Binder design against a PKD domain-containing protein

The target was a PKD domain-containing protein from Intrasporangiaceae, possibly a single domain of it.

Target sequence: MGQIQEAFRRLPFSKPTVKIEPKGNVTLVNLPTYYEATWPRDNGLEPGEVSAPVKLLSWSVEFKVDSHSYTFHYGDGTSSGPVEDAGGGYPDGSVKHTYAKPIDAAAVSVDSRLTGQFRVNGGEWVDIDTIADLQDEPVTTLQVREAKARLYTN

The starting design was a 93-residue minibinder: QKKKTFLEVDIGGKEIVLPISEEIADLIKKVQKEYPEAFQLILATSSGVFDPGKREFYESLKKSLFEKYGKKEIFEKLEKGLKEEFKKYEKQQ

Computed backbone of the complex, before any changes:
Amino acid sequence: MGQIQEAFRRLPFSKPTVKIEPKGNVTLVNLPTYYEATWPRDNGLEPGEVSAPVKLLSWSVEFKVDSHSYTFHYGDGTSSGPVEDAGGGYPDGSVKHTYAKPIDAAAVSVDSRLTGQFRVNGGEWVDIDTIADLQDEPVTTLQVREAKARLYTN
Amino acid sequence: QKKKTFLEVDIGGKEIVLPISEEIADLIKKVQKEYPEAFQLILATSSGVFDPGKREFYESLKKSLFEKYGKKEIFEKLEKGLKEEFKKYEKQQ
Repeated sequence: MGQIQEAFRRLPFSKPTVKIEPKGNVTLVNLPTYYEATWPRDNGLEPGEVSAPVKLLSWSVEFKVDSHSYTFHYGDGTSSGPVEDAGGGYPDGSVKHTYAKPIDAAAVSVDSRLTGQFRVNGGEWVDIDTIADLQDEPVTTLQVREAKARLYTN
Repeated sequence: QKKKTFLEVDIGGKEIVLPISEEIADLIKKVQKEYPEAFQLILATSSGVFDPGKREFYESLKKSLFEKYGKKEIFEKLEKGLKEEFKKYEKQQ
């Protein structure tokens, strides 16, 4: 079990990026910004995929990858999660944040946790009973601006 | 000496000063105090500072807020007044 769990955590997983609305990665204070975890199409494993067989001792082990949870980091010292929903765009997206202060370059990212199942030598699928906590997920830069005004007389 | 009213605008660090009629100044005082989110959206979308991609998002959000508050006539009057002054400012640059 321990060797199988370690092999799962070492799988070549894809890493999710954060898609932000408004587009162009500039937002305003005190108004909602929307976030969505998106999985790039690359050679890495992502939720819903099955790995190529991995040899462990004399066994051939296959892994089925599932999503477990997401934690969104907003770049202002706050975060949301863990949550199961990947979020979405305006207006119905479940992952939203409102910034209180301007930020020149907020580092936005999503920590992804994966789980799954394994099978040995083509046997039945068994829950792996561990979490792969992805590392070094890409940062998306978001600029937070403010539009303000005051009246005065001369 | 007659006093004149001005609006000092700061959008992402860009400072703009607009002359404002007494009528529009009264609207600014009311809307900024009572509906600060709507005011910020009106200000940002009237200035022409945002690129087209962000404009679509903020125009949609602004329309939603106008409907939510039920103050469309007041908000649109303020927006018209601000857009006119921003256009005059741009011509002078």

The site comprised the target's C-terminal strand, R145 to N154, and a neighbouring surface formed by E21 to P32, Y34 and Y90. The binder's first strand paired with the target strand, while its first three helices covered the surrounding side chains. Every structure and binding outcome described here was computed rather than measured. Each candidate was made from, and compared with, the current lead, initially the starting design.

1. The first candidate carried E8M and L41K. The binder's E8 had formed a salt bridge with target R150 and lain against Y152, while L41, in helix 2, touched target L31. Binding was predicted to be far weaker, and no reliable pose emerged. Losing a charge pair and placing lysine against a hydrophobic side chain could each have contributed.

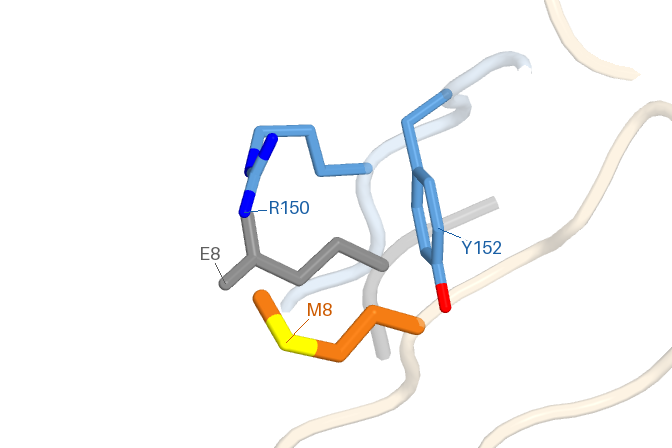
E8M beside target R150 and Y152, with the old side chain gray, the new one orange and target residues blue. Throughout, dashed lines are the polar contacts of just the one model drawn; the text counts only contacts that most of the models share.

2. L7D, Q40A and L43E were introduced together. The binder's L7 had rested on target A149, R150 and L151, and L43 on A147 and K148; Q40 had touched L28 and hydrogen-bonded to the V29 and A147 backbones. This candidate was predicted to bind far more weakly and could not be placed with confidence. Putting carboxylates where leucines had packed probably imposed a desolvation cost.

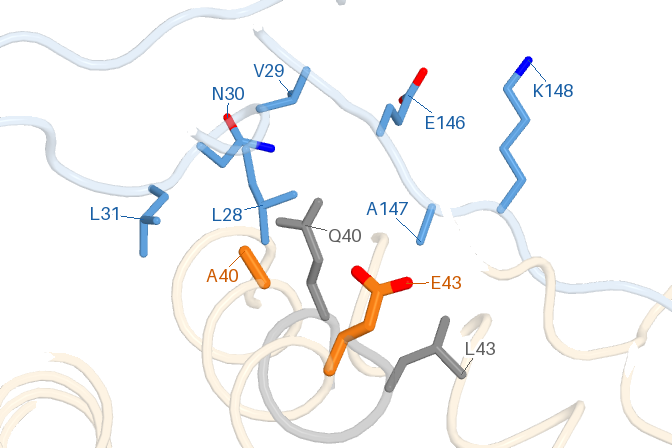
Q40A and L43E near target L28, V29, A147 and K148.

3. Next came G12A, in the loop after strand 1, and Q40I, in helix 2. G12 had made a backbone hydrogen bond with target E146, and Q40 had contacted target L28, V29 and A147. The pair was predicted to strengthen binding and was carried forward in a new lead. A12 kept the E146 bond and engaged R145 through packing and a backbone hydrogen bond, while I40 settled against L31. The added nonpolar contact may have outweighed the glutamine's lost hydrogen bonds and the looser packing of binder I11 and L43, although neither replacement was tested alone.

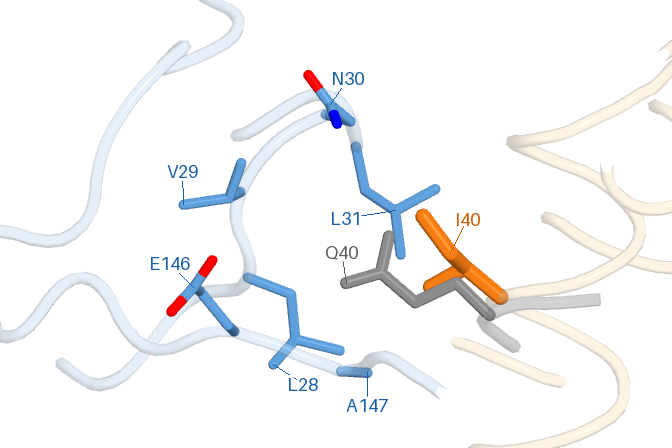
Q40I among target L28, V29, L31 and A147.

4. V9I, K29V and L61R altered strand 1, helix 1 and helix 3. V9 had only grazed target K148 and A149, whereas K29 lay on L151 and L61 on P32 and Y90. Predicted binding fell sharply. I9 remained peripheral, V29 scarcely reached L151, and R61 kept Y90 but lost P32. Binder I40 also left L31, suggesting a wider loss of hydrophobic cover.

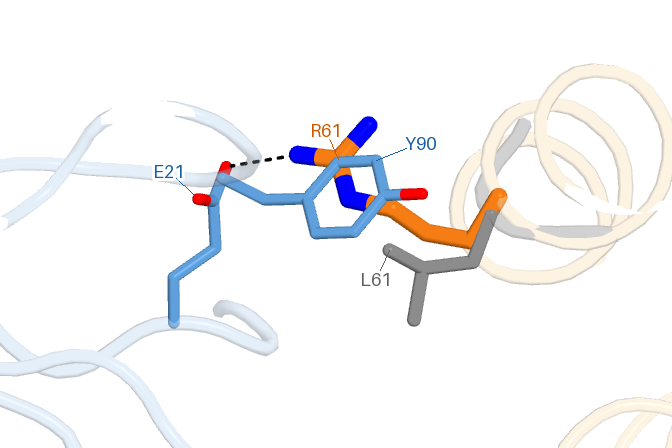
L61R near target E21 and Y90, with the old binder laid onto the new pose.

5. V9I was then paired with I11Y. In the current lead, both strand residues made only slight contact, V9 with target K148 and A149, and I11 with E146 and A147. The candidate was predicted to bind more weakly. Y11 reached L28, R145 and A147 and hydrogen-bonded to R145, but binder A12 lost its R145 packing and E146 bond, and D10 no longer lay against K148. The bulky ring may have gained its contacts at the expense of strand pairing.

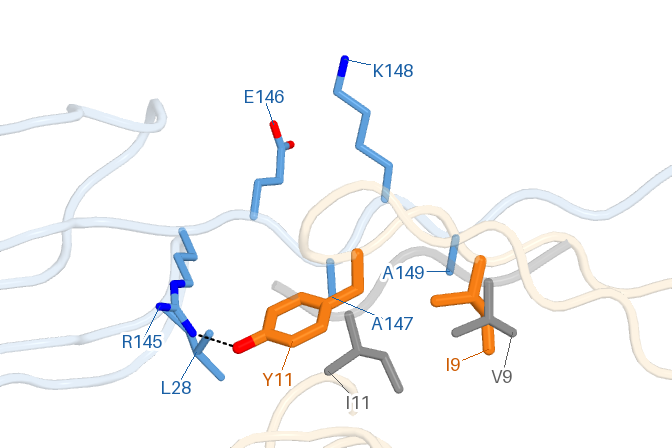
I11Y and V9I beside target L28 and R145 to A149.

6. The same lightly contacting positions received V9M and I11Y. These were predicted to weaken binding greatly. M9 touched target A149 and Y11 again reached L28, though without its R145 hydrogen bond, while binder F50 moved from L28 to A147. Only position 9 differed from the preceding candidate, so methionine appeared less suitable than isoleucine in this background, perhaps because β-branched residues favor a strand.

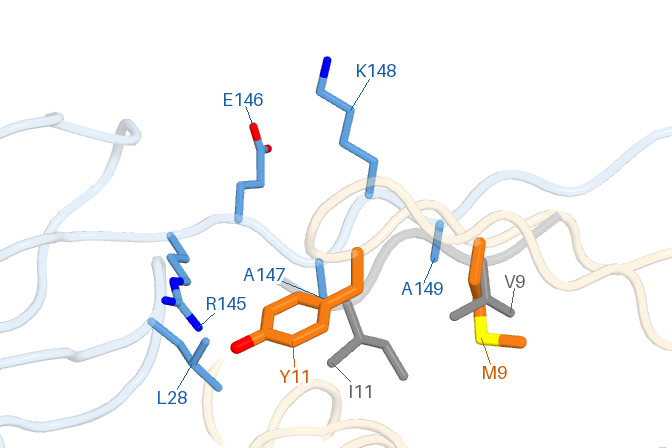
I11Y and V9M beside target L28 and R145 to A149.

7. L7V and V9T in strand 1 accompanied F57L in helix 3. L7 had covered target A149 to L151, V9 had brushed K148 and A149, and F57 had spanned E21, P22, Y34 and Y90. The model predicted much weaker binding. V7 lost R150, T9 stayed marginal, and L57 retained only Y90. A leucine probably could not cover the broad patch served by the aromatic ring.

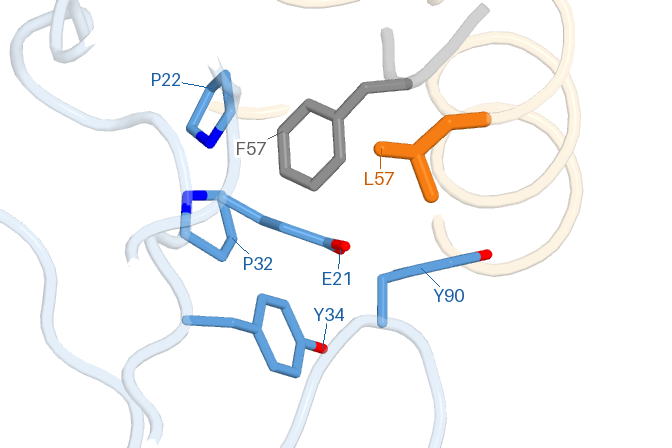
F57L among target E21, P22, Y34 and Y90.

8. This candidate combined Q32E, E37Q and I40V. In helix 1, Q32 had hydrogen-bonded to the backbone of target A149; in helix 2, E37 and I40 had both touched L31. It was predicted to bind far more weakly. E32 lost the bond, Q37 shifted to N30, and V40 stayed on L31. Unlike glutamine, a charged glutamate cannot donate a hydrogen bond to a backbone carbonyl, which may explain part of the decline.

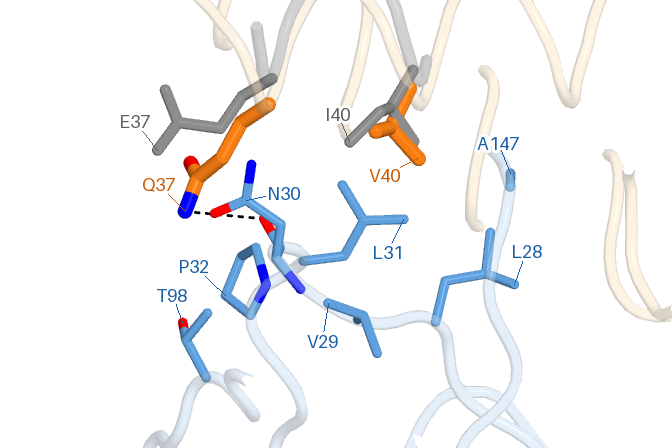
I40V and E37Q near target L28, N30, L31 and P32.

9. L7I and A12S changed the binder's leucine over target A149 to L151 and its alanine beside R145 and E146. Together they were predicted to weaken binding. I7, like valine earlier, lost R150, while S12 kept the E146 bond and R145 packing but not the hydrogen bond to R145. Leucine's particular shape seemed to fit position 7 better, though the serine may have shared responsibility.

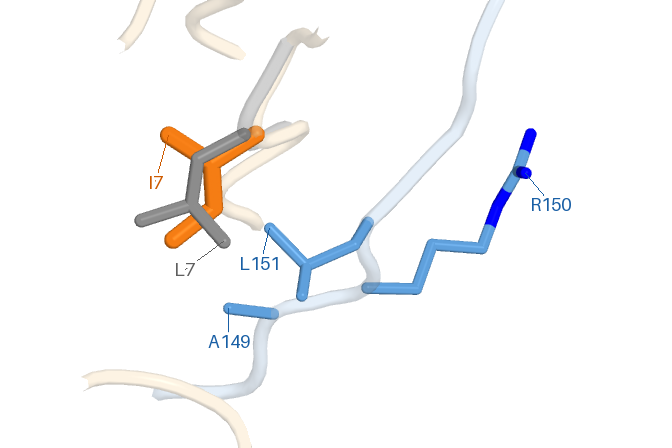
L7I against target A149, R150 and L151.

10. I28L was combined with L43E. I28, in helix 1, had rested on target L151, and L43 now only skimmed K148 and A149. The prediction was for far weaker binding, with no dependable pose. Both candidates containing L43E had this result, hinting that the position tolerated charge poorly, but each carried other replacements.

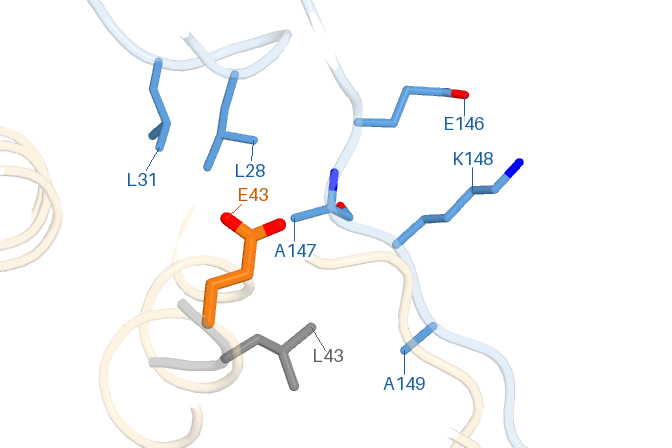
L43E near target A147, K148 and A149, with the variant laid onto the earlier design's pose.

11. F6Y added a hydroxyl in strand 1, and Y58F removed one in helix 3. F6 had paired with the backbone of target Y152 and lain against Y152 and N154; Y58 had touched L28 and L31. This candidate was predicted to bind more weakly. Y6 preserved the phenylalanine's contacts, while F58 exchanged L31 for P22. These small shifts did not clearly explain the outcome.

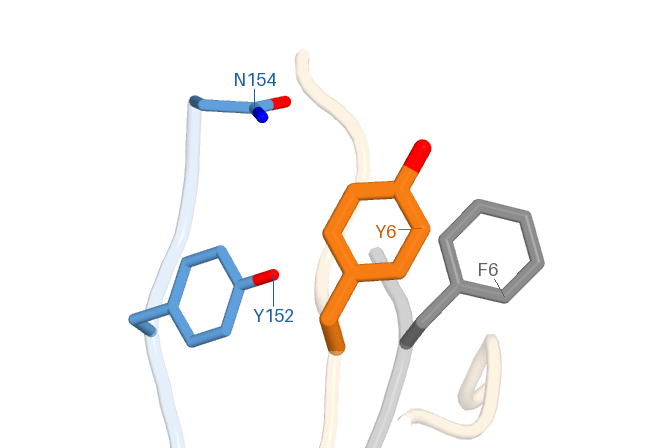
F6Y beside target Y152 and N154.

12. F6H and L7F replaced adjacent strand residues that together had covered target A149 to Y152 and N154. Predicted binding weakened substantially. H6 kept Y152 but lost N154, F7 lost R150, and binder D10, E37 and K54 also lost packing. A smaller, polar ring beside a bulkier neighbour may have unsettled the strand.

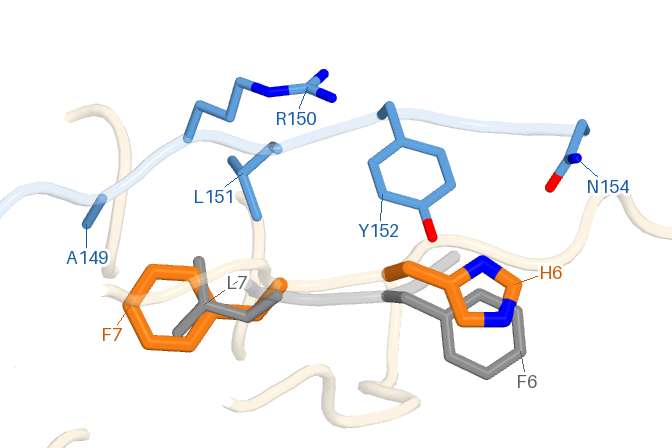
F6H and L7F along target A149 to Y152 and N154.

13. E8F and L41I revisited the binder's salt-bridge partner for target R150 and its leucine on target L31. They were predicted to weaken binding markedly. F8 kept the backbone bond and touched R150 and Y152, but the salt bridge was gone and binder F6 no longer packed against Y152 and N154, possibly crowded by the new ring. I41 still touched L31, although binder E37 no longer did.

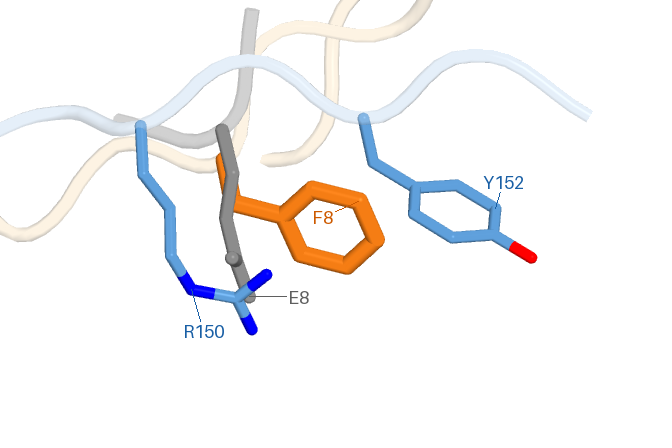
E8F beside target R150 and Y152.

14. D10W, F50V and L61Y were made together. D10 had paired with target K148, the loop residue F50 had touched L28, and L61 had covered P32 and Y90. The candidate was predicted to bind much more weakly. W10 gained no new partner and V50 made no stable contact, while Y61 reached L31 and Y34 and hydrogen-bonded to P32 and Y90. Those gains apparently could not offset the losses, which included binder A12's packing on R145.

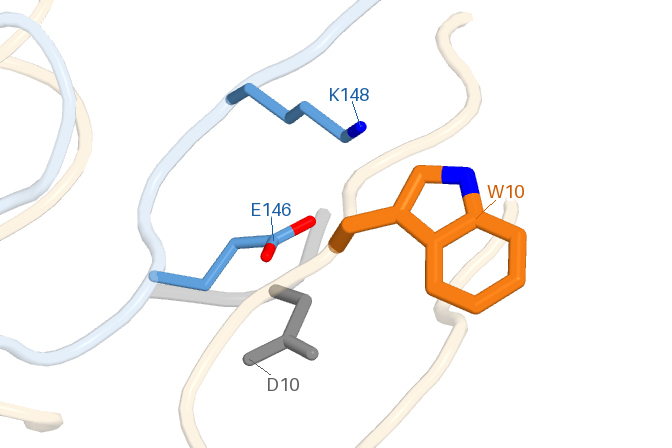
D10W near target E146 and K148.

15. K2E, I11V and L41I followed. K2, in the N-terminal loop, had made no lasting contact, I11 had grazed target E146 and A147, and L41 had touched L31. Far weaker binding was predicted. E2 brushed N154, V11 packed against A147, and I41 retained L31. Binder E37 again left L31 and K54 lost its bond to the K23 backbone, but the contacts did not account for so large a decline.

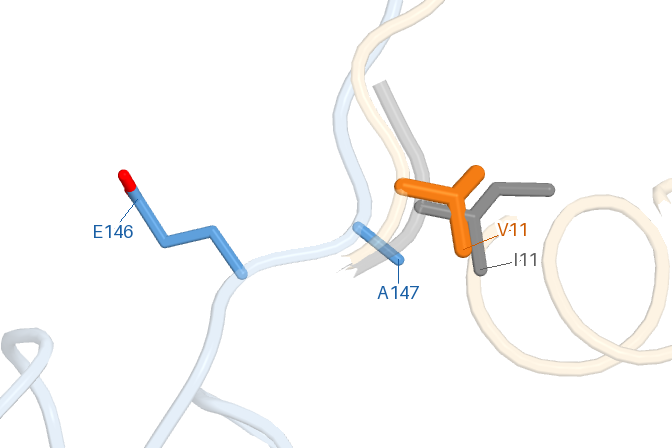
I11V beside target E146 and A147.

16. K3L, in the N-terminal loop, was joined by K54Q and S64D in helix 3. K3 and S64 had made only glancing contact with target N154 and Y90, respectively; K54 had touched V26 and bonded to the K23 backbone. This candidate was predicted to bind more tightly, and all three replacements passed into the new lead. L3 packed against N154, Q54 kept the K23 bond while releasing V26, and D64 hydrogen-bonded to Y90. Binder Y58 also gained P22. Firmer contacts at both ends of the site probably helped, as might the removal of lysines facing a lysine- and arginine-bearing surface, but individual contributions were unresolved.

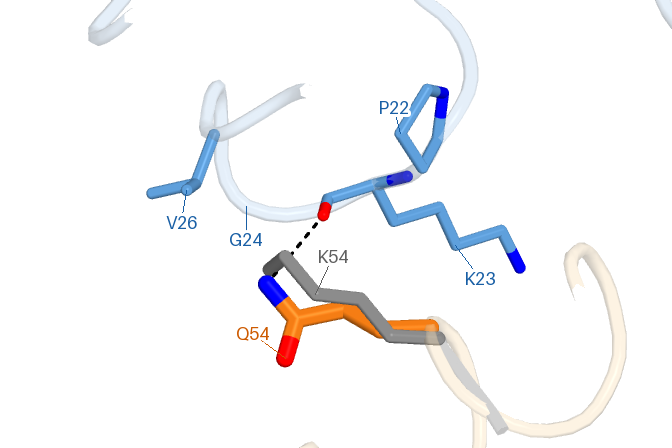
K54Q near target P22, K23, G24 and V26.

17. E8D, L41M and F50K replaced the binder residues contacting target R150 and Y152, L31, and L28, respectively. They were predicted to weaken binding severely. D8 preserved the salt bridge and M41 still touched L31, but K50 made no consistent contact and binder Y58 lost L31. As with valine at position 50, losing the ring's cover of L28 was a plausible cause.

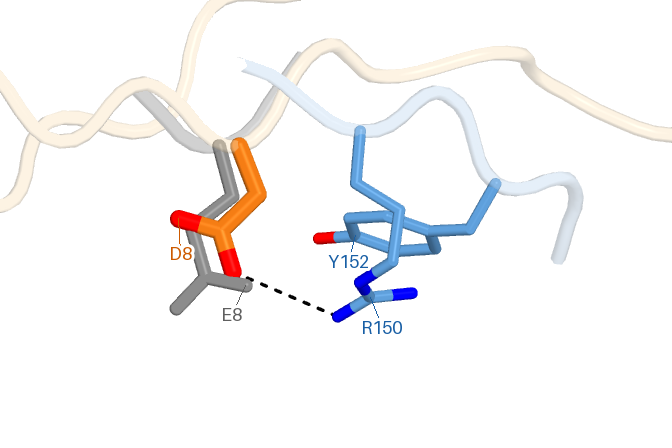
E8D beside target R150 and Y152.

The best design overall was candidate 16, carrying K3L, G12A, Q40I, K54Q and S64D. It had a confidently modelled interface and was predicted to bind far more tightly than the starting design.

Final sequence: QKLKTFLEVDIAGKEIVLPISEEIADLIKKVQKEYPEAFILILATSSGVFDPGQREFYESLKKDLFEKYGKKEIFEKLEKGLKEEFKKYEKQQ

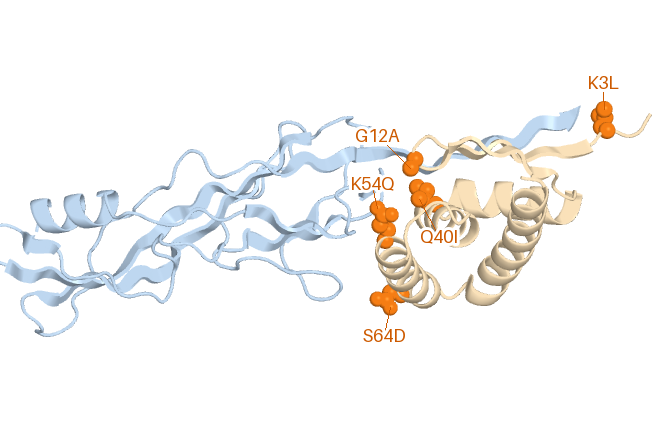
The final complex, with the target pale blue, the binder pale orange and side chains differing from the start as orange spheres.

The predictions favored a binder strand paired along target E146 to N154 through positions 4, 6, 8, 10 and 12. Its preferred side chains were phenylalanine at 6 against Y152, leucine at 7 over A149 to L151, glutamate at 8 opposite R150, and alanine at 12 beside R145. Helix 1 covered target L151 with A25, I28 and K29, and offered a glutamine donor at 32 to the A149 backbone.

Across the adjoining surface, the predictions favored aliphatic residues at binder positions 40 and 41 against target L31, aromatic rings at 50 and 58 over L28, phenylalanine at 57 between P22, Y34 and Y90, and leucine at 61 on P32. At the margins, leucine at 3 and hydrogen-bonding residues at 54 and 64 were favored as a set.

Because replacements always came in groups, the cautions were likewise provisional. The predictions disfavored new charges at binder positions 7, 41, 43, 50 and 61, loss of the rings at 50 and 57, and bulky additions along the strand at 8 to 11, where new contacts could displace the ones already holding the interface together.